Mutations in a minibinder against an Escherichia tail fiber assembly protein

Target, the tail fiber assembly protein: MMKYLYVNNLAYPYELQSLYVEKGEWPEEKGVDIDEVIFREYFYDTPPEGKYRCVGEDGLPAWADIPPPTREEQIASAETKKQQLINQANEYINSKQWPGKAAIGRL

Starting minibinder, 79 residues: QMSEEEKEELIKAARVLFIAFMNLLFKSRKDKSEKPKEERKLQKSFNEAMQRFDEILDERLESEELTMETILEFLLSLQ

Folding the sequences together gives this model.
């Protein structure tokens, strides 16, 4: 039983079609109908590792591979991680009450 | 007190409303993301929200706290 219209990598429930039409939000593009089994795989279950949902050649959802990061992306990610670790360390240090911390603050 | 049939109809309505809400929320974000890693991040967030919503419905059904009001409170908390 087909319960959803799949268009532009989104699934629209037919049970709410009249509401979408009333608001002018029901897609006008030709799409494909999908059942609850396909909806569950692509819109409910956690996507497989290294994959993202795309529109397949047949118009149905399909899993595509995420390309490995480039060297530039690896460098940028490492710099982001470094800053996050610095922020976490600063939060940890600031959250700790050392026995002499209050006395030092008066100096 | 709700019958089993009334509970089933409430769950079906809640799930359909949640899908519609999530589609609206993610439509504008999808239009602005073209990178595969960002697309996967959005898609994973959508799918995990669907899983979490079903968990909340099951918890509320077990505790008999499932009403349209509690469902709306959950949807508003997603903002």
């Amino acid at each position: 039983m087909m319960k959803y219209l799949y268009v532009n990598n989104l699934a629209y429930p037919y049970e709410l079609q009249s509401l979408y039409v009333e608001k002018g939000e029901w897609p006008e593009e030709k799409g494909v109908d999908i059942d609850e089994v396909i909806f569950r795989e692509y819109f409910y279950d956690t996507p497989p590792e290294g994959k993202y949902r795309c529109v397949g050649e047949d118009g149905l959802p399909a899993w595509a591979d995420i390309p490995p990061p480039t060297r530039e992306e690896q460098i940028a990610s490492a710099e982001t991680k470094k800053q996050q670790l610095i922020n976490q360390a600063n939060e940890y240090i600031n959250s700790k009450q050392w026995p002499g911390k209050a006395a030092i603050g008066r100096l | 007190q709700m019958s089993e049939e009334e509970k089933e109809e409430l769950i079906k309505a809640a799930r359909v409303l949640f899908i519609a809400f999530m589609n609206l929320l993610f439509k504008s974000r999808k239009d602005k993301s073209e990178k595969p890693k960002e697309e996967r991040k959005l898609q994973k967030s959508f799918n995990e929200a669907m899983q979490r919503f079903d968990e909340i419905l099951d918890e509320r059904l077990e505790s008999e706290e499932l009403t349209m009001e509690t469902i709306l409170e959950f949807l508003l908390s997603l903002q």

The starting design meets the site with two helices. On binder helix 1, V16, I19 and A20 cover a largely nonpolar patch around target P13, L16, Y20 and F39, while N23, K27 and K30 make polar contacts. Binder helix 2 lies across target Y52, I66, P47, F43 and Y44, and its R40, Q43, N47 and Q51 hydrogen bond to the target backbone. All structures and binding effects described here are computed predictions, and none has been measured. Each step mutates the current lead, the best design so far, and is compared with it. Mutations always refer to the binder.

Step 1, Q43E/F46I, is strongly disfavored by the calculation. In helix 2, binder Q43 rests on target Y52 and R53 and hydrogen bonds to the R53 backbone, while binder F46 meets target F43. The variant cannot be placed reliably, so its contacts are unknown. Glutamate lacks the amide's hydrogen bond donor and isoleucine lacks the aromatic ring, and either loss could matter.

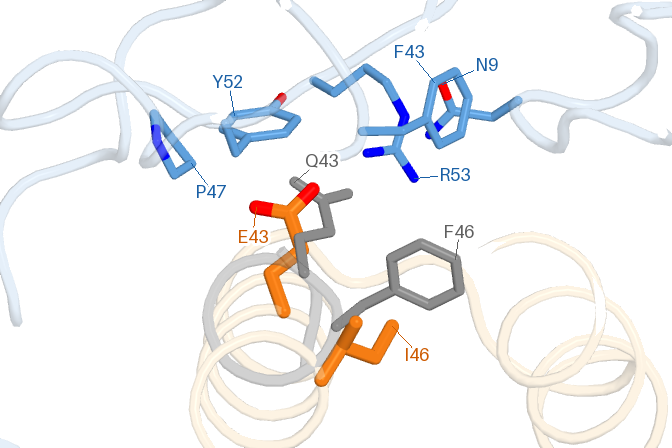
Q43E/F46I near target F43, Y52 and R53, with old side chains in gray, new ones in orange and target residues in blue. Dashes in these pictures mark polar contacts in a single prediction; the text counts only contacts that most of the models share.

Step 2 introduces R40L/Q51V, which is also heavily disfavored. Binder R40 hydrogen bonds to the backbone of target P47, P48 and K51, and binder Q51 to target T46 and the Y44 backbone. Neither aliphatic side chain can make such bonds, which may be why no dependable binding mode emerges.

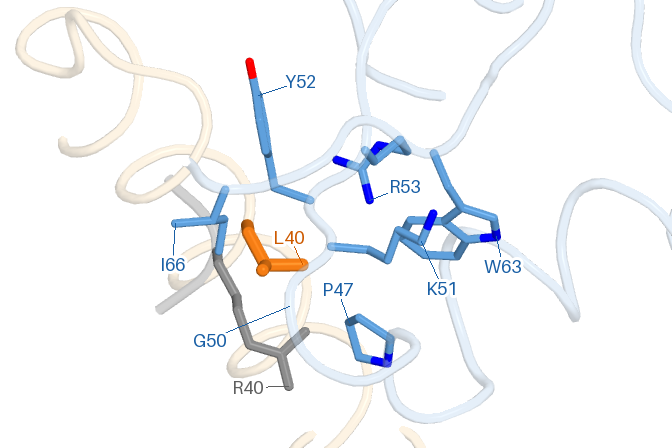
R40L, with the variant overlaid on the earlier design's pose, near target P47, K51 and I66.

In step 3, the calculation disfavors K30R/R40Y by a wide margin. Binder K30, in helix 1, bonds to the backbone of target N8 and lies against N9, so this pair alters backbone contacts on both helices at once. The modelled complex is again too uncertain to show what the new side chains do.

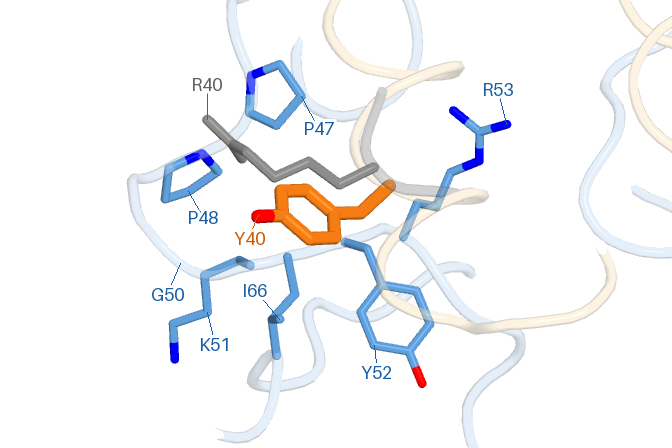
R40Y, superimposed on the earlier design's pose, beside target P47, P48, Y52 and I66.

Step 4, R15N/R40Q, is disfavored. Binder position 15, in helix 1, has no persistent target contact with either residue. Binder Q40 keeps the bond to the target K51 backbone and touches Y52 and I66, but gives up the bonds to P47 and P48. Binder P36 and K44 also lose target I66 and P47, respectively. This thinning of contacts along helix 2 plausibly accounts for the result.

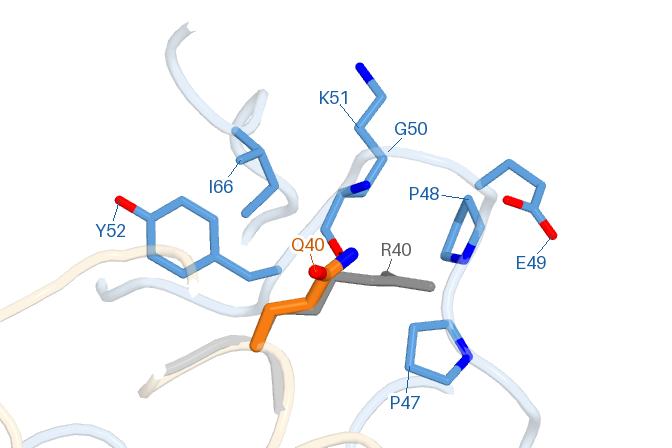
R40Q among target P47, P48, K51, Y52 and I66.

Step 5 makes K35S/K37Y, and the calculation favors it. Binder K35, in the loop before helix 2, has no stable partner, and K37, in that helix, only grazes target I66. After mutation the binder shifts: its Y37 packs against and hydrogen bonds to target S77, and its S35 brushes target E73, although its R40 loses the bond to target P47. The gain probably comes from putting underused edge positions to work. Both mutations are carried forward in the current lead.

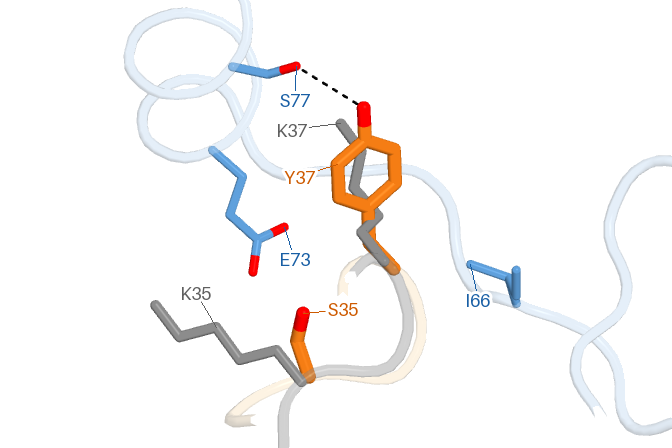
K35S/K37Y with target I66, E73 and S77.

F26Y/M50A, in step 6, is disfavored. Binder Y26 in helix 1 reaches target L10, where F26 has no steady contact. In helix 2, however, M50 spans target F39 and Y44, whereas alanine reaches only Y44. Binder F46 also parts from target F43, and binder K30 from target N8 and L10. Poorer coverage of the aromatic patch is a likely contributor.

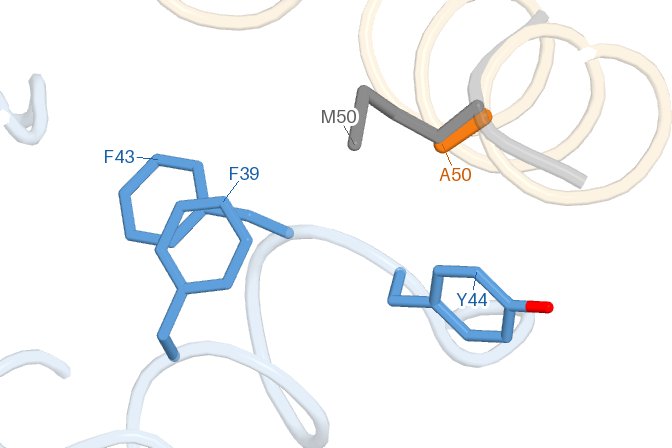
M50A facing target F39, F43 and Y44.

Step 7 combines R40Y/M50W and is likewise disfavored. Binder W50 retains methionine's partners, target F39 and Y44. Binder Y40 exchanges the backbone bonds to target P48 and K51 for packing against Y52, while binder P36 loses target Y52 and I66. New contacts elsewhere, including a bond from binder S35 to target E73, apparently do not compensate. The cost cannot be assigned to either mutation alone.

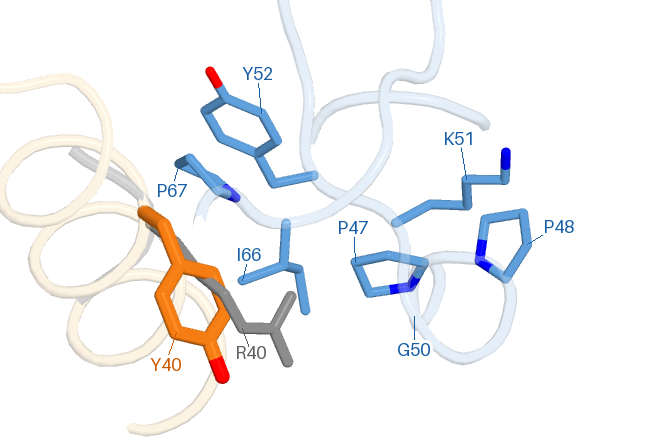
R40Y near target P48, K51, Y52, I66 and P67.

The calculation disfavors step 8, R15E/F46L. Binder R15 lightly touches target E36 and Y44, while glutamate there holds no contact and may be repelled by E36. Leucine at binder position 46 no longer reaches target F43. The binder moves, its M50 leaving target F39 and its K30 leaving target N8 and L10, so a less well covered aromatic patch may again be involved.

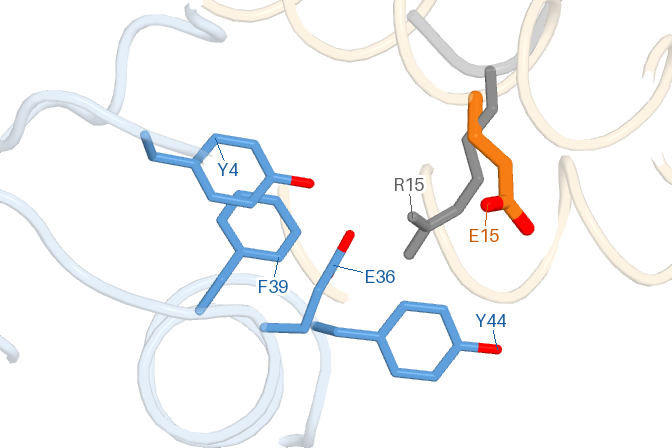
R15E with target Y4, E36, F39 and Y44.

Step 9, V16L/A20R, is favored by the calculation. Both positions lie in helix 1. Binder L16 keeps valine's contacts with target P13, E15 and L16. Where binder A20 scarcely reaches the surface, R20 lies along target L16, L19 and Y20 and forms a salt bridge with E25. Arginine seems suited to this spot, with a nonpolar stem for the patch and a charged tip for its acidic rim, though the leucine may also contribute. Binder K12 gains a salt bridge to target E15, while some packing by binder K30 and P36 is lost. Both mutations join the current lead.

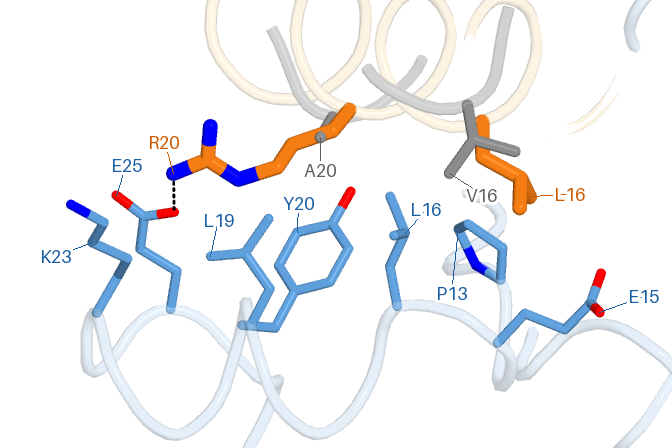
V16L/A20R against target P13, E15, L16, L19, Y20 and E25.

In step 10, I19V/N47Q is sharply disfavored. Binder I19 sits against target P13 and F39. Binder N47 bonds to the backbone of target Y42 and D45 while nestling among F43, Y44 and P47. Each mutation changes the side chain by just one carbon, yet no reliable complex is predicted, suggesting that at least one of these positions needs an exact fit.

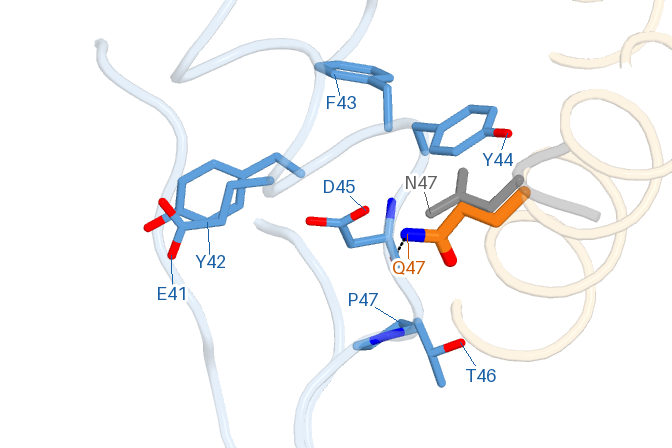
N47Q beside target Y42, F43, Y44, D45 and P47.

Step 11 brings in R40Y/F46Y, which the calculation disfavors. In the current lead, binder R40 now only packs against target I66. Tyrosine there adds target Y52, and binder Y46 still meets target F43. The binder shifts, however, and its Y37 moves from target S77 to P68 and P69. The salt bridge from binder R15 to target E36 and the contact of binder N47 with target P47 disappear, so the penalty may be indirect.

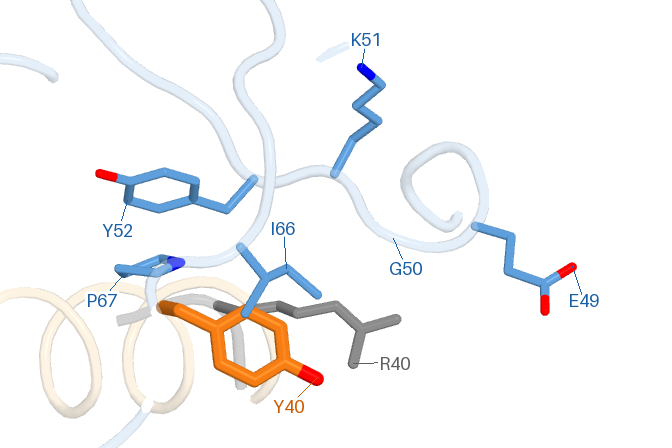
R40Y alongside target K51, Y52, I66 and P67.

R20V/L24W, in step 12, is strongly disfavored. Binder V20 still touches target L16 and Y20 but loses L19 and the salt bridge to E25. One helical turn along, binder L24 rests on target E25, whereas tryptophan finds no lasting partner. The binder repositions and its K30 loses the bond to target N8. The result is consistent with a benefit from engaging target E25.

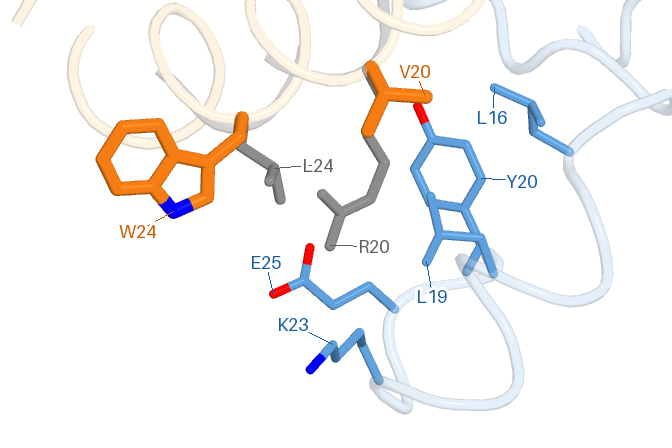
R20V/L24W near target L16, L19, Y20 and E25.

Step 13, L24E/R40Y, is about neutral in the calculation, and the current lead is retained. Binder E24 places a negative charge near target E25, while binder Y40 adds target Y52 to its I66 contact and binder S35 bonds to target E73. Gains may offset the repulsion and some lost packing elsewhere. In this background, arginine at position 40 appears dispensable.

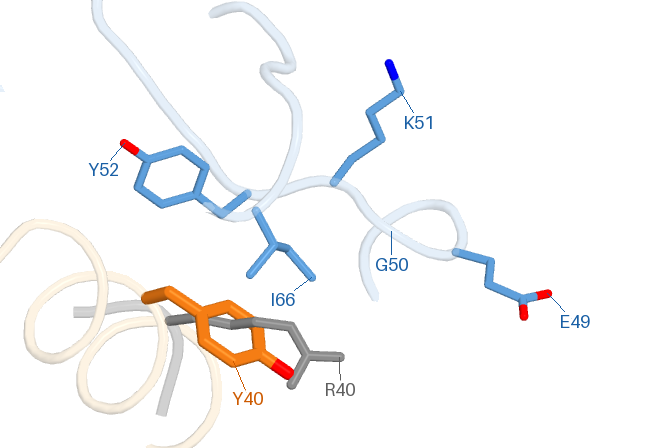
R40Y with target E49, G50, K51, Y52 and I66.

The calculation favors step 14, A14G/R40S. Binder position 14, in helix 1, makes no sustained target contact before or after. Binder S40 touches target Y52 as well as I66, and the binder resettles: its S35 bonds to target E73, its Y37 moves from target S77 to P69 and E73, and its R15 loses the salt bridge to target E36. With arginine's backbone bonds already gone, a small residue may let helix 2 seat better, although an effect of the glycine cannot be excluded. This variant becomes the current lead.

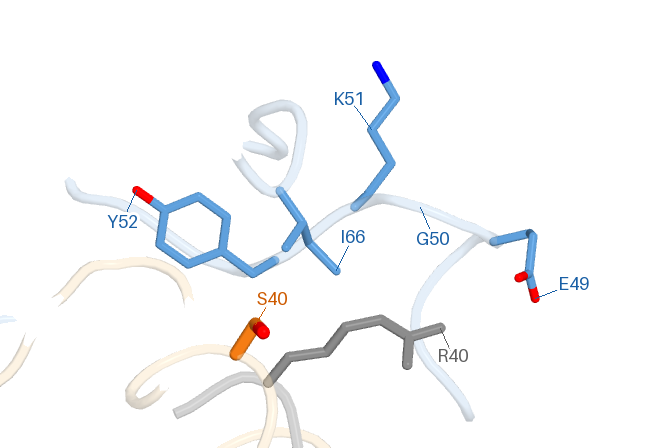
R40S next to target K51, Y52 and I66.

Step 15, E34K/F53M, is heavily disfavored. Neither binder position, 34 in the loop or 53 in helix 2, steadily touches the target in either form, so direct contacts do not explain the result. The binder shifts, and its I56, R60 and F74 all lose their hold on target W98. Binder F53 may support the fold that presents these residues, but the charge reversal at 34 could also matter.

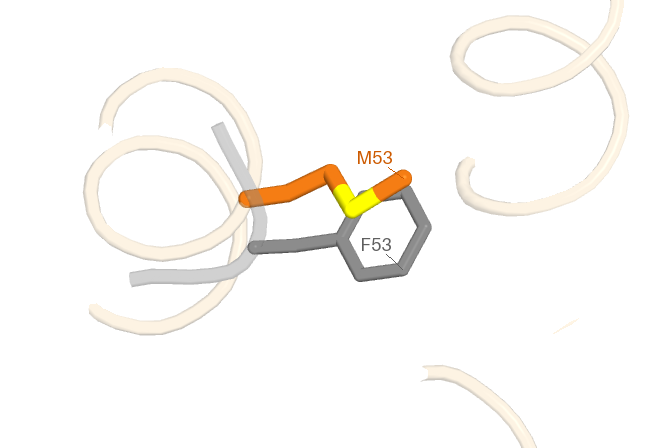
F53M, with no target residue near enough to be drawn.

In step 16, the calculation strongly disfavors F46Y/M50A. Binder Y46 stays against target F43, but alanine at 50 again fails to reach target F39. As the binder moves, its N47 loses target F43 and the bond to the Y42 backbone, and its N23 loses a bond to target Y20. Both variants containing M50A lose packing on target F39 and F43, which suggests that a long side chain at 50 helps seat this region.

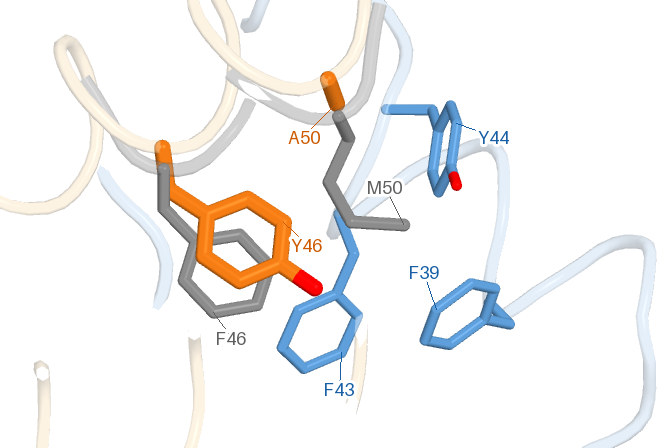
F46Y/M50A at target F39, F43 and Y44.

The best design is the one from step 14. It carries A14G/V16L/A20R/K35S/K37Y/R40S, has a confidently predicted interface, and is strongly favored by the calculation over the start.

Final minibinder: QMSEEEKEELIKAGRLLFIRFMNLLFKSRKDKSESPYEESKLQKSFNEAMQRFDEILDERLESEELTMETILEFLLSLQ

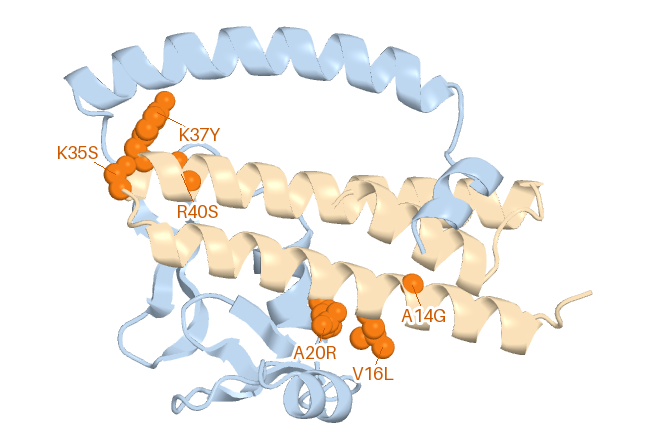
The whole final complex, with the target in pale blue, the binder in pale orange and side chains that differ from the start as orange spheres.

Because every step pairs mutations, preferences at single positions remain inferences. On binder helix 2, the predictions favor keeping F46 and M50 against the aromatic patch of target F39, F43 and Y44, with the amides Q43, N47 and Q51 bonding to the target backbone. On helix 1, they favor aliphatic L16 and I19 over target P13, and a long, positive residue at 20 that crosses target L19 and Y20 to reach E25. Around the start of helix 2, they favor serine at 35 and tyrosine at 37 facing target E73 and, in that setting, a small serine at 40 beside target Y52 and I66. Binder I56, R60 and F74 extend the modelled interface to target W98, and helix 3 also reaches target I104 and L107.

The predictions weigh against variants that alter the backbone-binding amides, replace F46 or M50, shorten R20 while enlarging L24, or remove R40 while it still bonds to the target backbone. They also favor caution at binder E34 and F53, where mutations away from the contact surface are accompanied by a large loss in predicted binding.